Substitutions in a minibinder against PaecuDRAFT_3176

The target is the UPF0342 protein PaecuDRAFT_3176 from Paenibacillus.

Target sequence: MNVHDKAYELAKSLRECPEAQALKAARAAVNGEAEASRMLNEFLERQHQLQHRMMGGEEPSPADLEMMNKLYEVLALNPLISRYFEAERRFGVMFDDVNRILGEGLKSVLE

Starting binder sequence: MKSKEEIAKELYEKYEVPFENYARQVFGANPELAKKYGVKSTKSKDLKKFFERLAKKPIESFLNGKYTERMLNLQFRSDVSWFRQLALS

Predicted complex (target, then binder):
Amino acid sequence: MNVHDKAYELAKSLRECPEAQALKAARAAVNGEAEASRMLNEFLERQHQLQHRMMGGEEPSPADLEMMNKLYEVLALNPLISRYFEAERRFGVMFDDVNRILGEGLKSVLE
Amino acid sequence: MKSKEEIAKELYEKYEVPFENYARQVFGANPELAKKYGVKSTKSKDLKKFFERLAKKPIESFLNGKYTERMLNLQFRSDVSWFRQLALS
Repeated sequence: MNVHDKAYELAKSLRECPEAQALKAARAAVNGEAEASRMLNEFLERQHQLQHRMMGGEEPSPADLEMMNKLYEVLALNPLISRYFEAERRFGVMFDDVNRILGEGLKSVLE
Repeated sequence: MKSKEEIAKELYEKYEVPFENYARQVFGANPELAKKYGVKSTKSKDLKKFFERLAKKPIESFLNGKYTERMLNLQFRSDVSWFRQLALS
């Protein structure tokens, strides 16, 4: 069995799958519209900042979560951003499964 | 009828494994980041403890009524997405 041939086949399947193509198209559509791009980037930046603070041990305040929920709802009204959120969700489910399968396959090697 | 404790357990279990897998990749590639966050190794035990640490305050907030089930789910999904992005970068 040639591991590299299987890795190439996986990479091709990932590139061609509907979830990856939908995510690529949704991201390109957002990037092509300045207001949508600005709004999505602001949301992502705030999300990353909050996650970083929680890595340092901080509890997310009710105000932080309320702000993030409000931003998410406002962003979801933009059709380009809404399609991005849906595409990211579907891609995430698929890719998390791929990574789970790989991790389970290597479990005995990495114990 | 599910209790809040059961809901929190189900959400935790839904996200723990994908989080652990990305964290293994991230900390394996960047041992200094593992040190920064107090993660001793990339073994499953240490990665599970790390996610447990991240999850503690959000779960407490859900159990005491500050967070809805949707907010807790979004928090865990955000943690997984964050590490997925780190693993892919």

The structures described here and the effect of each substitution are computed predictions, not measurements.

The first design applies p.Tyr37Leu + p.Arg84Lys to the starting binder, and predicted affinity decreases. Tyr37, in the binder's second helix, rests against target Met55. Arg84, in its fourth helix, forms salt bridges with target Glu88 and Asp96 and lies against Gly92 and Phe95. Both replacements are shorter and may fall short of these partners, but the variant cannot be placed reliably on the target, and the two effects cannot be separated.

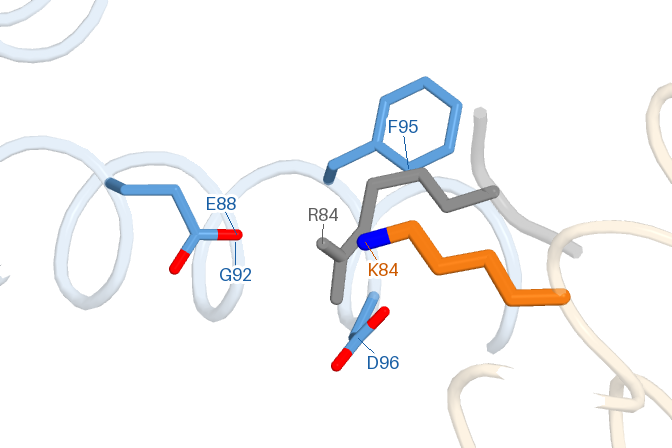
The p.Arg84Lys site, with the old side chain in gray, the new one in orange, and target Glu88, Gly92, Phe95 and Asp96 in blue. Only one of the repeated predictions is pictured each time, with dashes for its possible hydrogen bonds; the text follows the consensus of the predictions, so the two can differ.

Also made on the starting binder, p.Asn21Val is predicted to impair binding. Asn21, in the binder's first helix, only grazes target Asn99 and Arg100, and the variant's binding geometry is uncertain. Contacts explain little here, although valine may be a poor match for such polar neighbors.

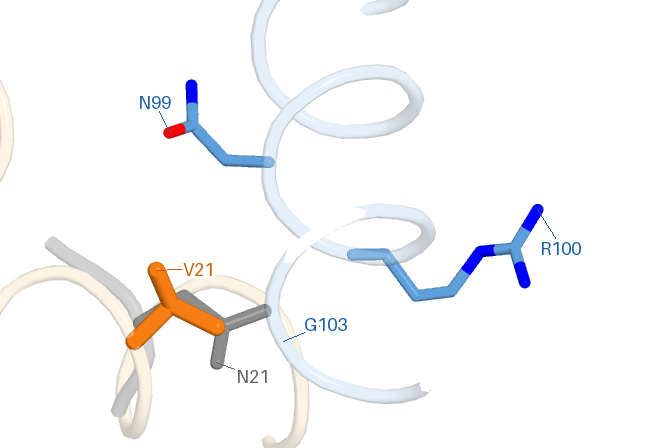
The p.Asn21Val site beside target Asn99, Arg100 and Gly103.

The substitution p.Trp82Asp is expected to reduce affinity. From the binder's fourth helix, the tryptophan covers target Gln51, His52 and Met55. No dependable complex emerges with aspartate, but a small charged group probably cannot replace a broad ring against the methionine.

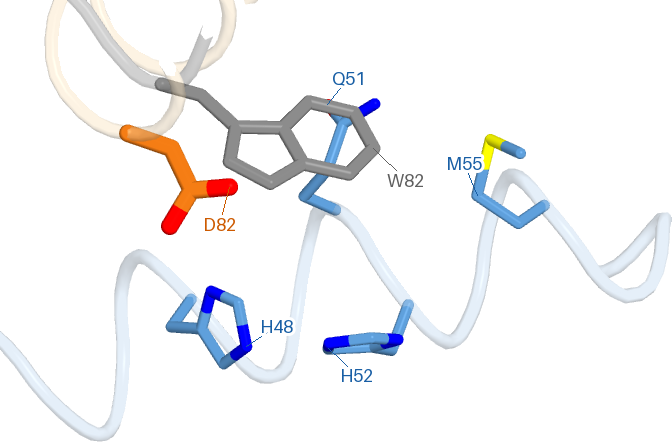
The p.Trp82Asp site with target His48, Gln51, His52 and Met55.

With p.Tyr22Arg, predicted affinity decreases. Tyr22, in the binder's first helix, sits against target Phe95, Asp96 and Asn99 and hydrogen bonds to Asp96. Arginine could in principle pair with that aspartate, yet the variant has no clear placement. The likely lesson is that complementary charge does not make up for a well-fitted ring.

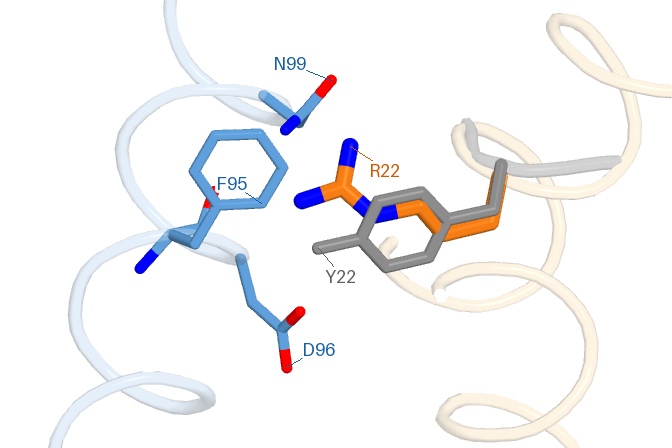
The p.Tyr22Arg variant laid onto the earlier pose, with target Phe95, Asp96 and Asn99.

The pair p.Pro18Tyr + p.Arg70Lys gives a predicted loss. Binder Pro18, in the first helix, touches target Asp96, while binder Arg70, in the fourth, just reaches target Asn69 and Glu73. Tyrosine might crowd the space that proline fills, but the new contacts are unresolved and either substitution could be responsible.

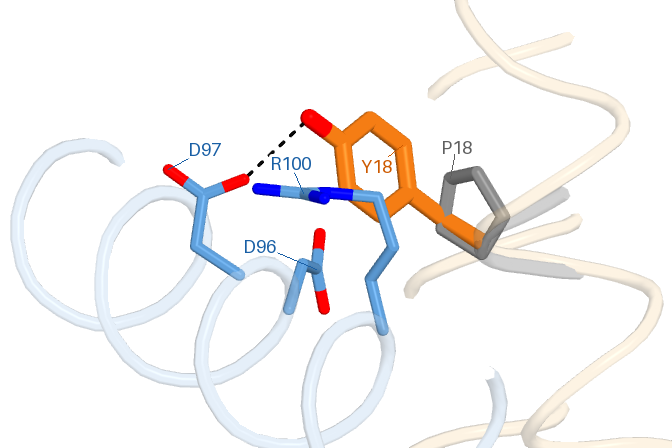
The p.Pro18Tyr site with target Asp96, Asp97 and Arg100.

Adding a hydroxyl through p.Phe83Tyr is predicted to impair binding. Phe83, in the binder's fourth helix, leans on target Met55. The modelled variant is too uncertain to show where tyrosine goes; one possibility is that its polar tip finds no partner in a nonpolar setting.

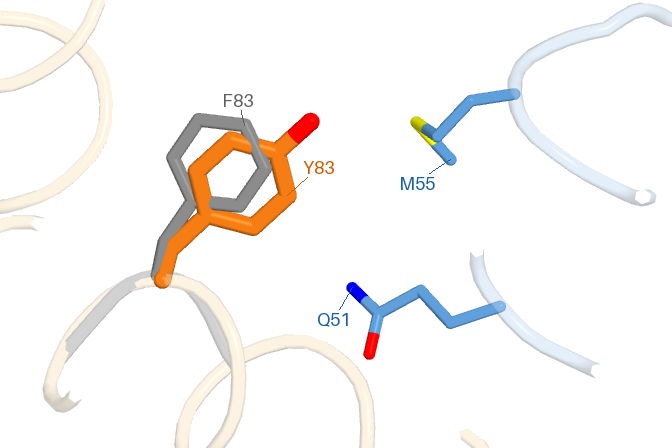
The p.Phe83Tyr site near target Gln51 and Met55.

Next, p.Arg77Trp is expected to reduce affinity. Binder Arg77, in the fourth helix, lies against target Arg89, bringing two positive charges together. Removing one might seem helpful, but tryptophan yields no trustworthy arrangement, and the contacts do not explain the loss.

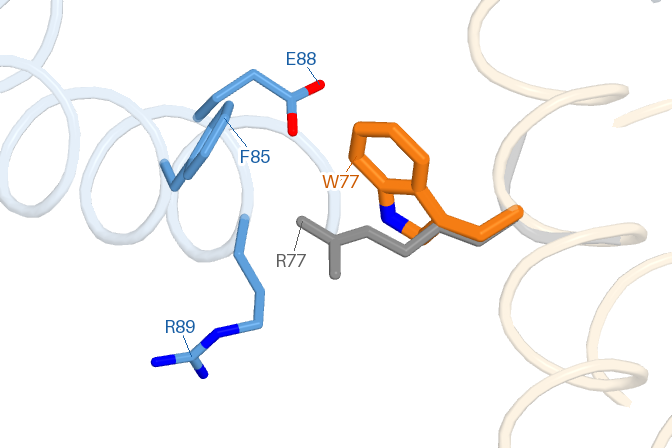
The p.Arg77Trp variant laid onto the earlier pose, with target Phe85, Glu88 and Arg89.

Combining p.Tyr22Arg + p.Arg84Pro brings a large predicted loss. Both original binder residues contact target Phe95 and Asp96, and without them the binder has no well-defined position. Since p.Tyr22Arg alone costs less, proline appears to add harm, plausibly by removing the arginine's salt bridges and disturbing the fourth helix, where it cannot donate a backbone hydrogen bond.

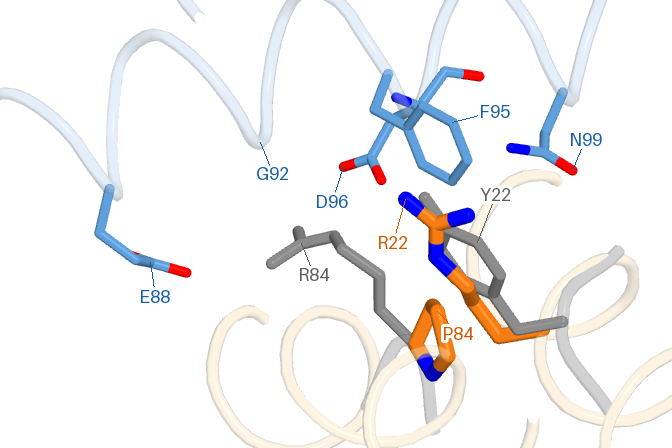
The p.Tyr22Arg + p.Arg84Pro variant laid onto the earlier pose, with target Glu88, Gly92, Phe95, Asp96 and Asn99.

On its own, p.Arg70Lys decreases predicted affinity. The charge is preserved, the original contact with target Asn69 and Glu73 is faint, and the new geometry is unreliable, so no structural cause is evident. This result does mean that the earlier paired loss cannot be pinned on p.Pro18Tyr. The starting binder remains the best design so far.

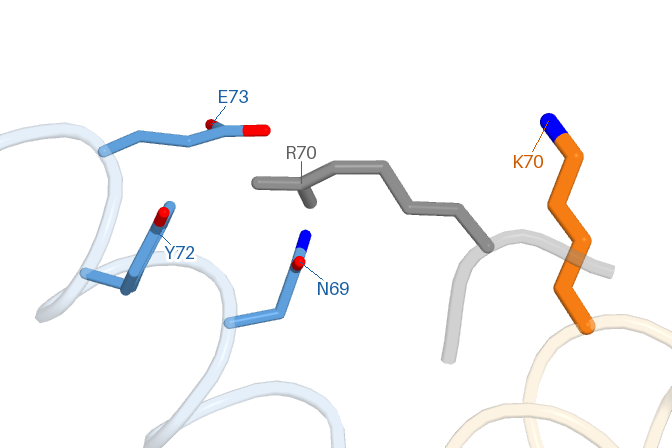
The p.Arg70Lys site with target Asn69, Tyr72 and Glu73.

The substitution p.Asp79Phe is expected to enhance affinity greatly. In the binder's fourth helix, aspartate only brushes target Gln51 and Met54, whereas phenylalanine settles against Met55. A nonpolar ring probably suits this methionine patch better than a carboxylate, which is costly to withdraw from water.

Other contacts shift too. Binder Tyr67, Arg70 and Met71 gain packing on target Glu59, Asn69 and Pro62, respectively. Binder Pro18 and Phe50 lose theirs on target Asp96 and Met55, and binder Gln25 loses its hydrogen bond to target Asn99. This becomes the best design so far, and Phe79 is carried forward.

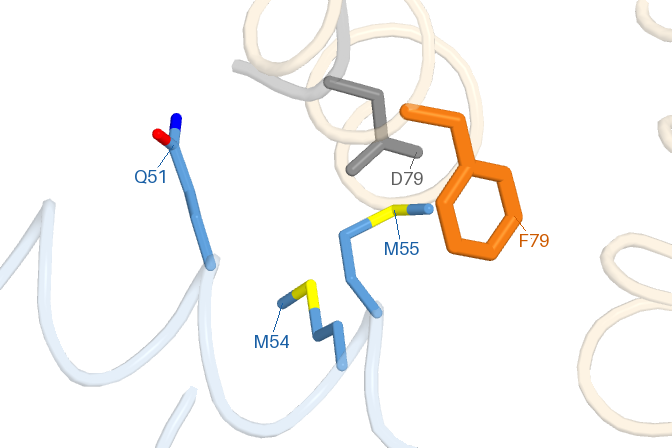
The p.Asp79Phe site with target Gln51, Met54 and Met55.

On that background, p.Ser61Arg sharply decreases predicted affinity. Ser61, in the binder's third helix, hydrogen bonds to target Glu59. Arginine offers an attractive charge but may be too long for a spacing that suits serine. The variant cannot be positioned well enough to check this.

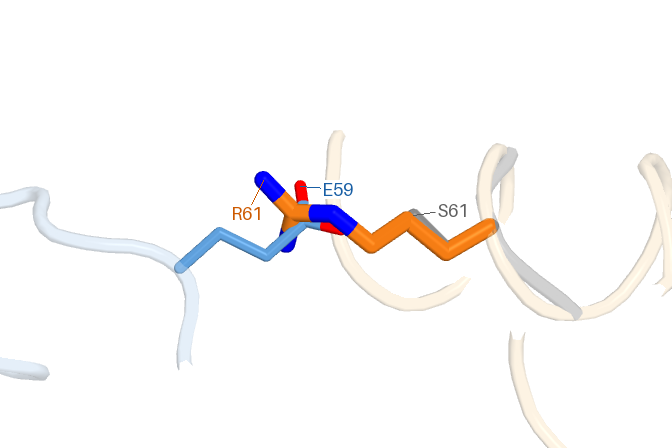
The p.Ser61Arg variant laid onto the earlier pose, with target Glu59.

The design with p.Tyr22Phe + p.Trp82Leu is predicted to impair binding severely. Binder Phe22 still meets target Phe95, Asp96 and Asn99, but the hydrogen bonds to the side chain and backbone of Asp96 are gone. Binder Leu82 retains target Gln51 and Met55 while giving up His48 and His52. Either trimming could matter, and a new contact between binder Phe79 and target Met54 does not compensate.

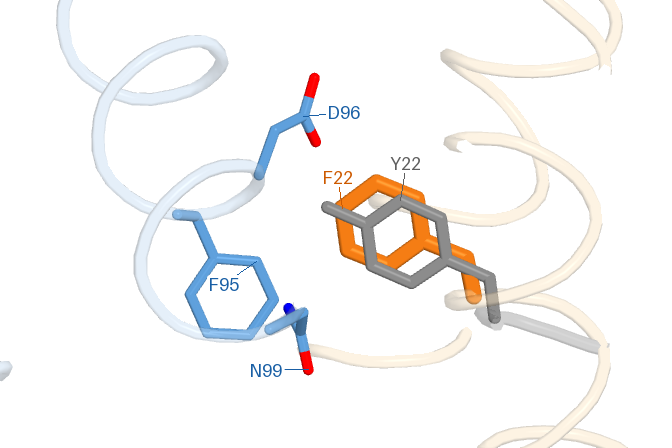
The p.Tyr22Phe site with target Phe95, Asp96 and Asn99.

With p.Tyr67Ala + p.Gln85His comes a predicted loss. Tyr67, in a binder loop, nestles against target Glu59, Pro62 and Leu65 and hydrogen bonds to the backbone of Pro60. Alanine makes no lasting contact, nor does either residue at binder position 85 in the fourth helix. Binder Ser61, Arg70 and Met71 also lose contacts, while Tyr37, Arg53 and Lys57 gain some. The missing tyrosine is the likelier cause, though it is not tested alone.

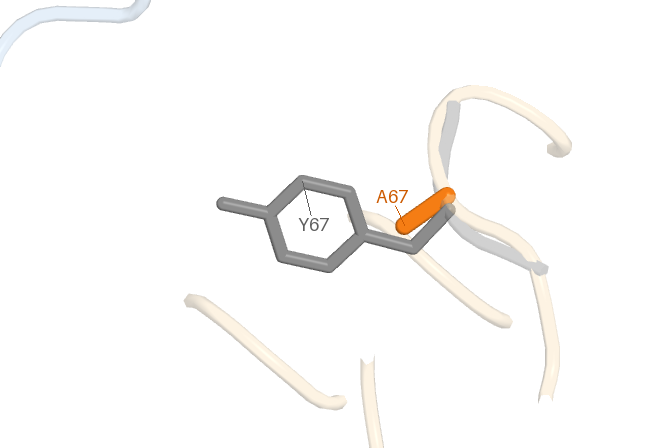
The p.Tyr67Ala site, with the old binder laid onto the new pose and no target residue close enough to draw.

Together, p.Gln25Tyr + p.Leu54Ile are expected to reduce affinity substantially. In the binder's first helix, Gln25 skims target Asn99, and tyrosine only skims Asn99 and Leu102. In its third helix, leucine and isoleucine both touch target Met55. Binder Arg70 loses its packing on target Asn69, but binder Ser78 and Arg84 gain polar interactions with target Gln51 and Glu88. These changes do not account for so large a loss.

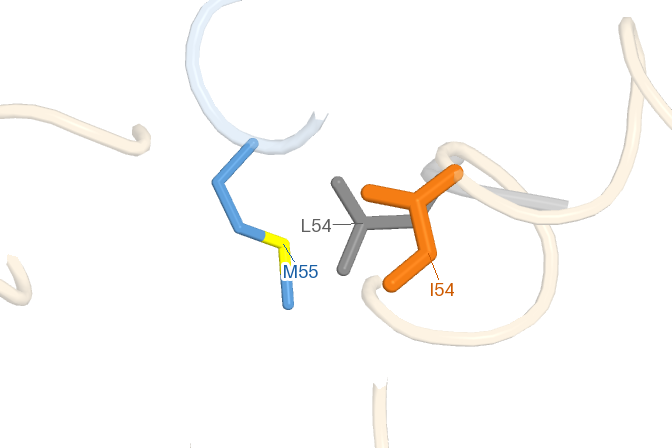
The p.Leu54Ile site next to target Met55.

For p.Arg84Phe, the predicted loss is large. In the best design so far, binder Arg84 lies along target Phe95 and forms a salt bridge with Asp96. Phenylalanine cannot supply the charge, and no convincing complex results. Together with the lysine and proline designs, this suggests that the site favors both arginine's reach and its charge.

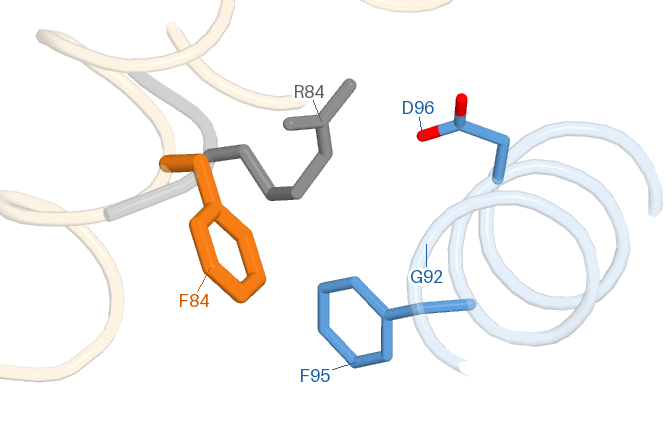
The p.Arg84Phe site with target Gly92, Phe95 and Asp96.

The pair p.Val17Glu + p.Gly28Leu is predicted to improve binding. Neither original residue, both in the binder's first helix, holds a contact with the target. Leu28 now reaches target Leu110, and Glu17 lies against target Arg100, although it also approaches the like charge of target Glu104. Added nonpolar contact, a favorable neighboring charge or a steadier helix without glycine could each contribute. Binder Gln75 also picks up target Leu65. Both substitutions join the best design so far, with their shares of the gain unknown.

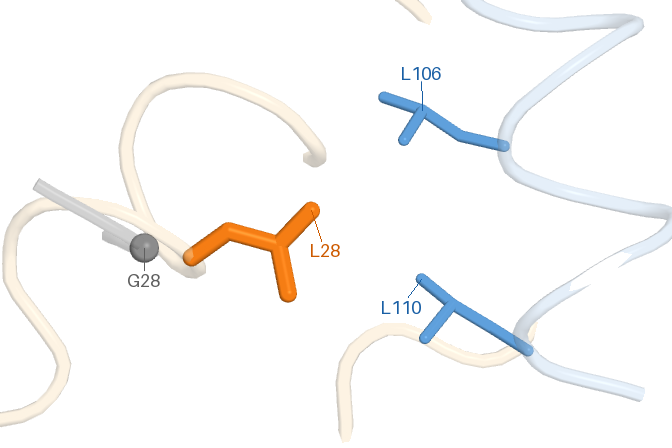
The p.Gly28Leu site with target Leu106 and Leu110.

When p.Asn21Asp + p.Ser78Leu are added, predicted affinity increases. Binder Asp21 keeps the asparagine's contact with target Asn99 and adds Arg100, whose positive charge may suit it better than it suited valine. In the binder's fourth helix, Ser78 touches only target Gln51, whereas leucine spans Gln47, Leu50, Gln51 and Met54 and hydrogen bonds to Gln51 through its backbone. It plausibly fills out the nonpolar patch beside binder Phe79. Neither substitution is isolated, and both are carried forward.

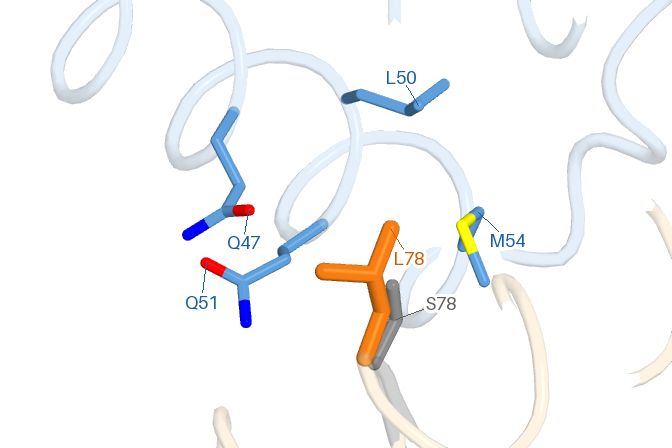
The p.Ser78Leu site with target Gln47, Leu50, Gln51 and Met54.

The combination p.Tyr67Glu + p.Arg84Lys is expected to reduce affinity. Binder Glu67 gives up the tyrosine's packing and hydrogen bonds and sets a negative charge near target Glu59, which also loses its salt bridge with binder Lys66. Binder Lys84 keeps the salt bridge to target Asp96 and hydrogen bonds to the backbone of Gly92, but no longer covers Phe95. Repulsion and lost packing may both count, and neither substitution is kept.

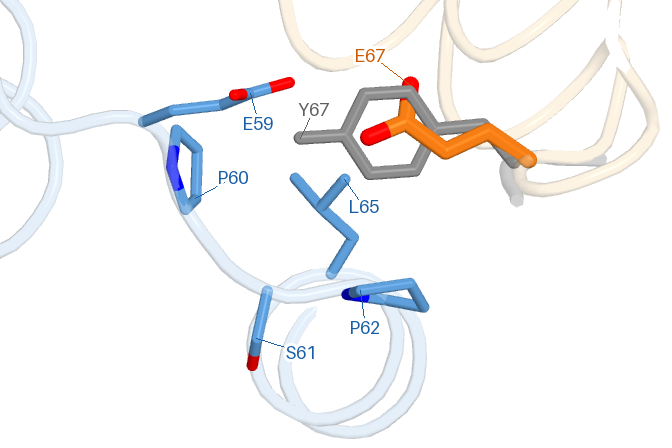
The p.Tyr67Glu site with target Glu59, Pro60, Ser61, Pro62 and Leu65.

The best design overall carries p.Val17Glu + p.Asn21Asp + p.Gly28Leu + p.Ser78Leu + p.Asp79Phe. Its interface is confidently modelled, and it shows a large predicted gain over the start.

Final binder sequence: MKSKEEIAKELYEKYEEPFEDYARQVFLANPELAKKYGVKSTKSKDLKKFFERLAKKPIESFLNGKYTERMLNLQFRLFVSWFRQLALS

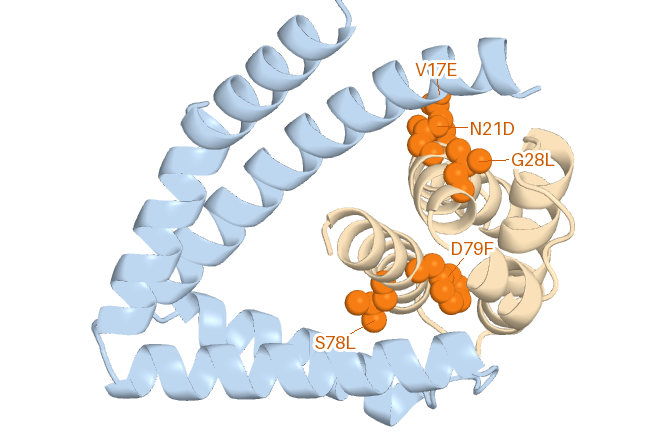
The whole final complex, with the target in pale blue, the binder in pale orange and the side chains that differ from the start as orange spheres.

Above all, the predictions favor generous nonpolar coverage of target Met54, Met55 and their neighbors. The binder supplies it with Leu78, Phe79, Trp82 and Phe83, supported by Tyr37 and Leu54. Phe79 is the only gain traced to a single substitution. Aspartate at binder position 79 or 82 is disfavored, as is a hydroxyl on the ring at 83.

Around target Phe95 and Asp96, the favored side chains combine packing with polar bonding: tyrosine at binder position 22 and arginine at 84. The target loop around Glu59 appears to prefer a small hydrogen bonding residue at binder position 61 and tyrosine at 67. Along the binder's first helix, acidic residues at 17 and 21 near target Arg100, and leucine at 28 against target Leu110, belong to favored designs, though the evidence comes from paired substitutions.

The predictions argue against introducing arginine merely because a target carboxylate is near, as at binder positions 22 and 61, and against proline at 84 in the fourth helix. They also prefer binder Arg70 to lysine and Arg77 to tryptophan, so neither a conservative exchange nor the removal of a like charge is automatically safe. What they favor is keeping the well-fitted rings and arginines while extending contact from positions that make little.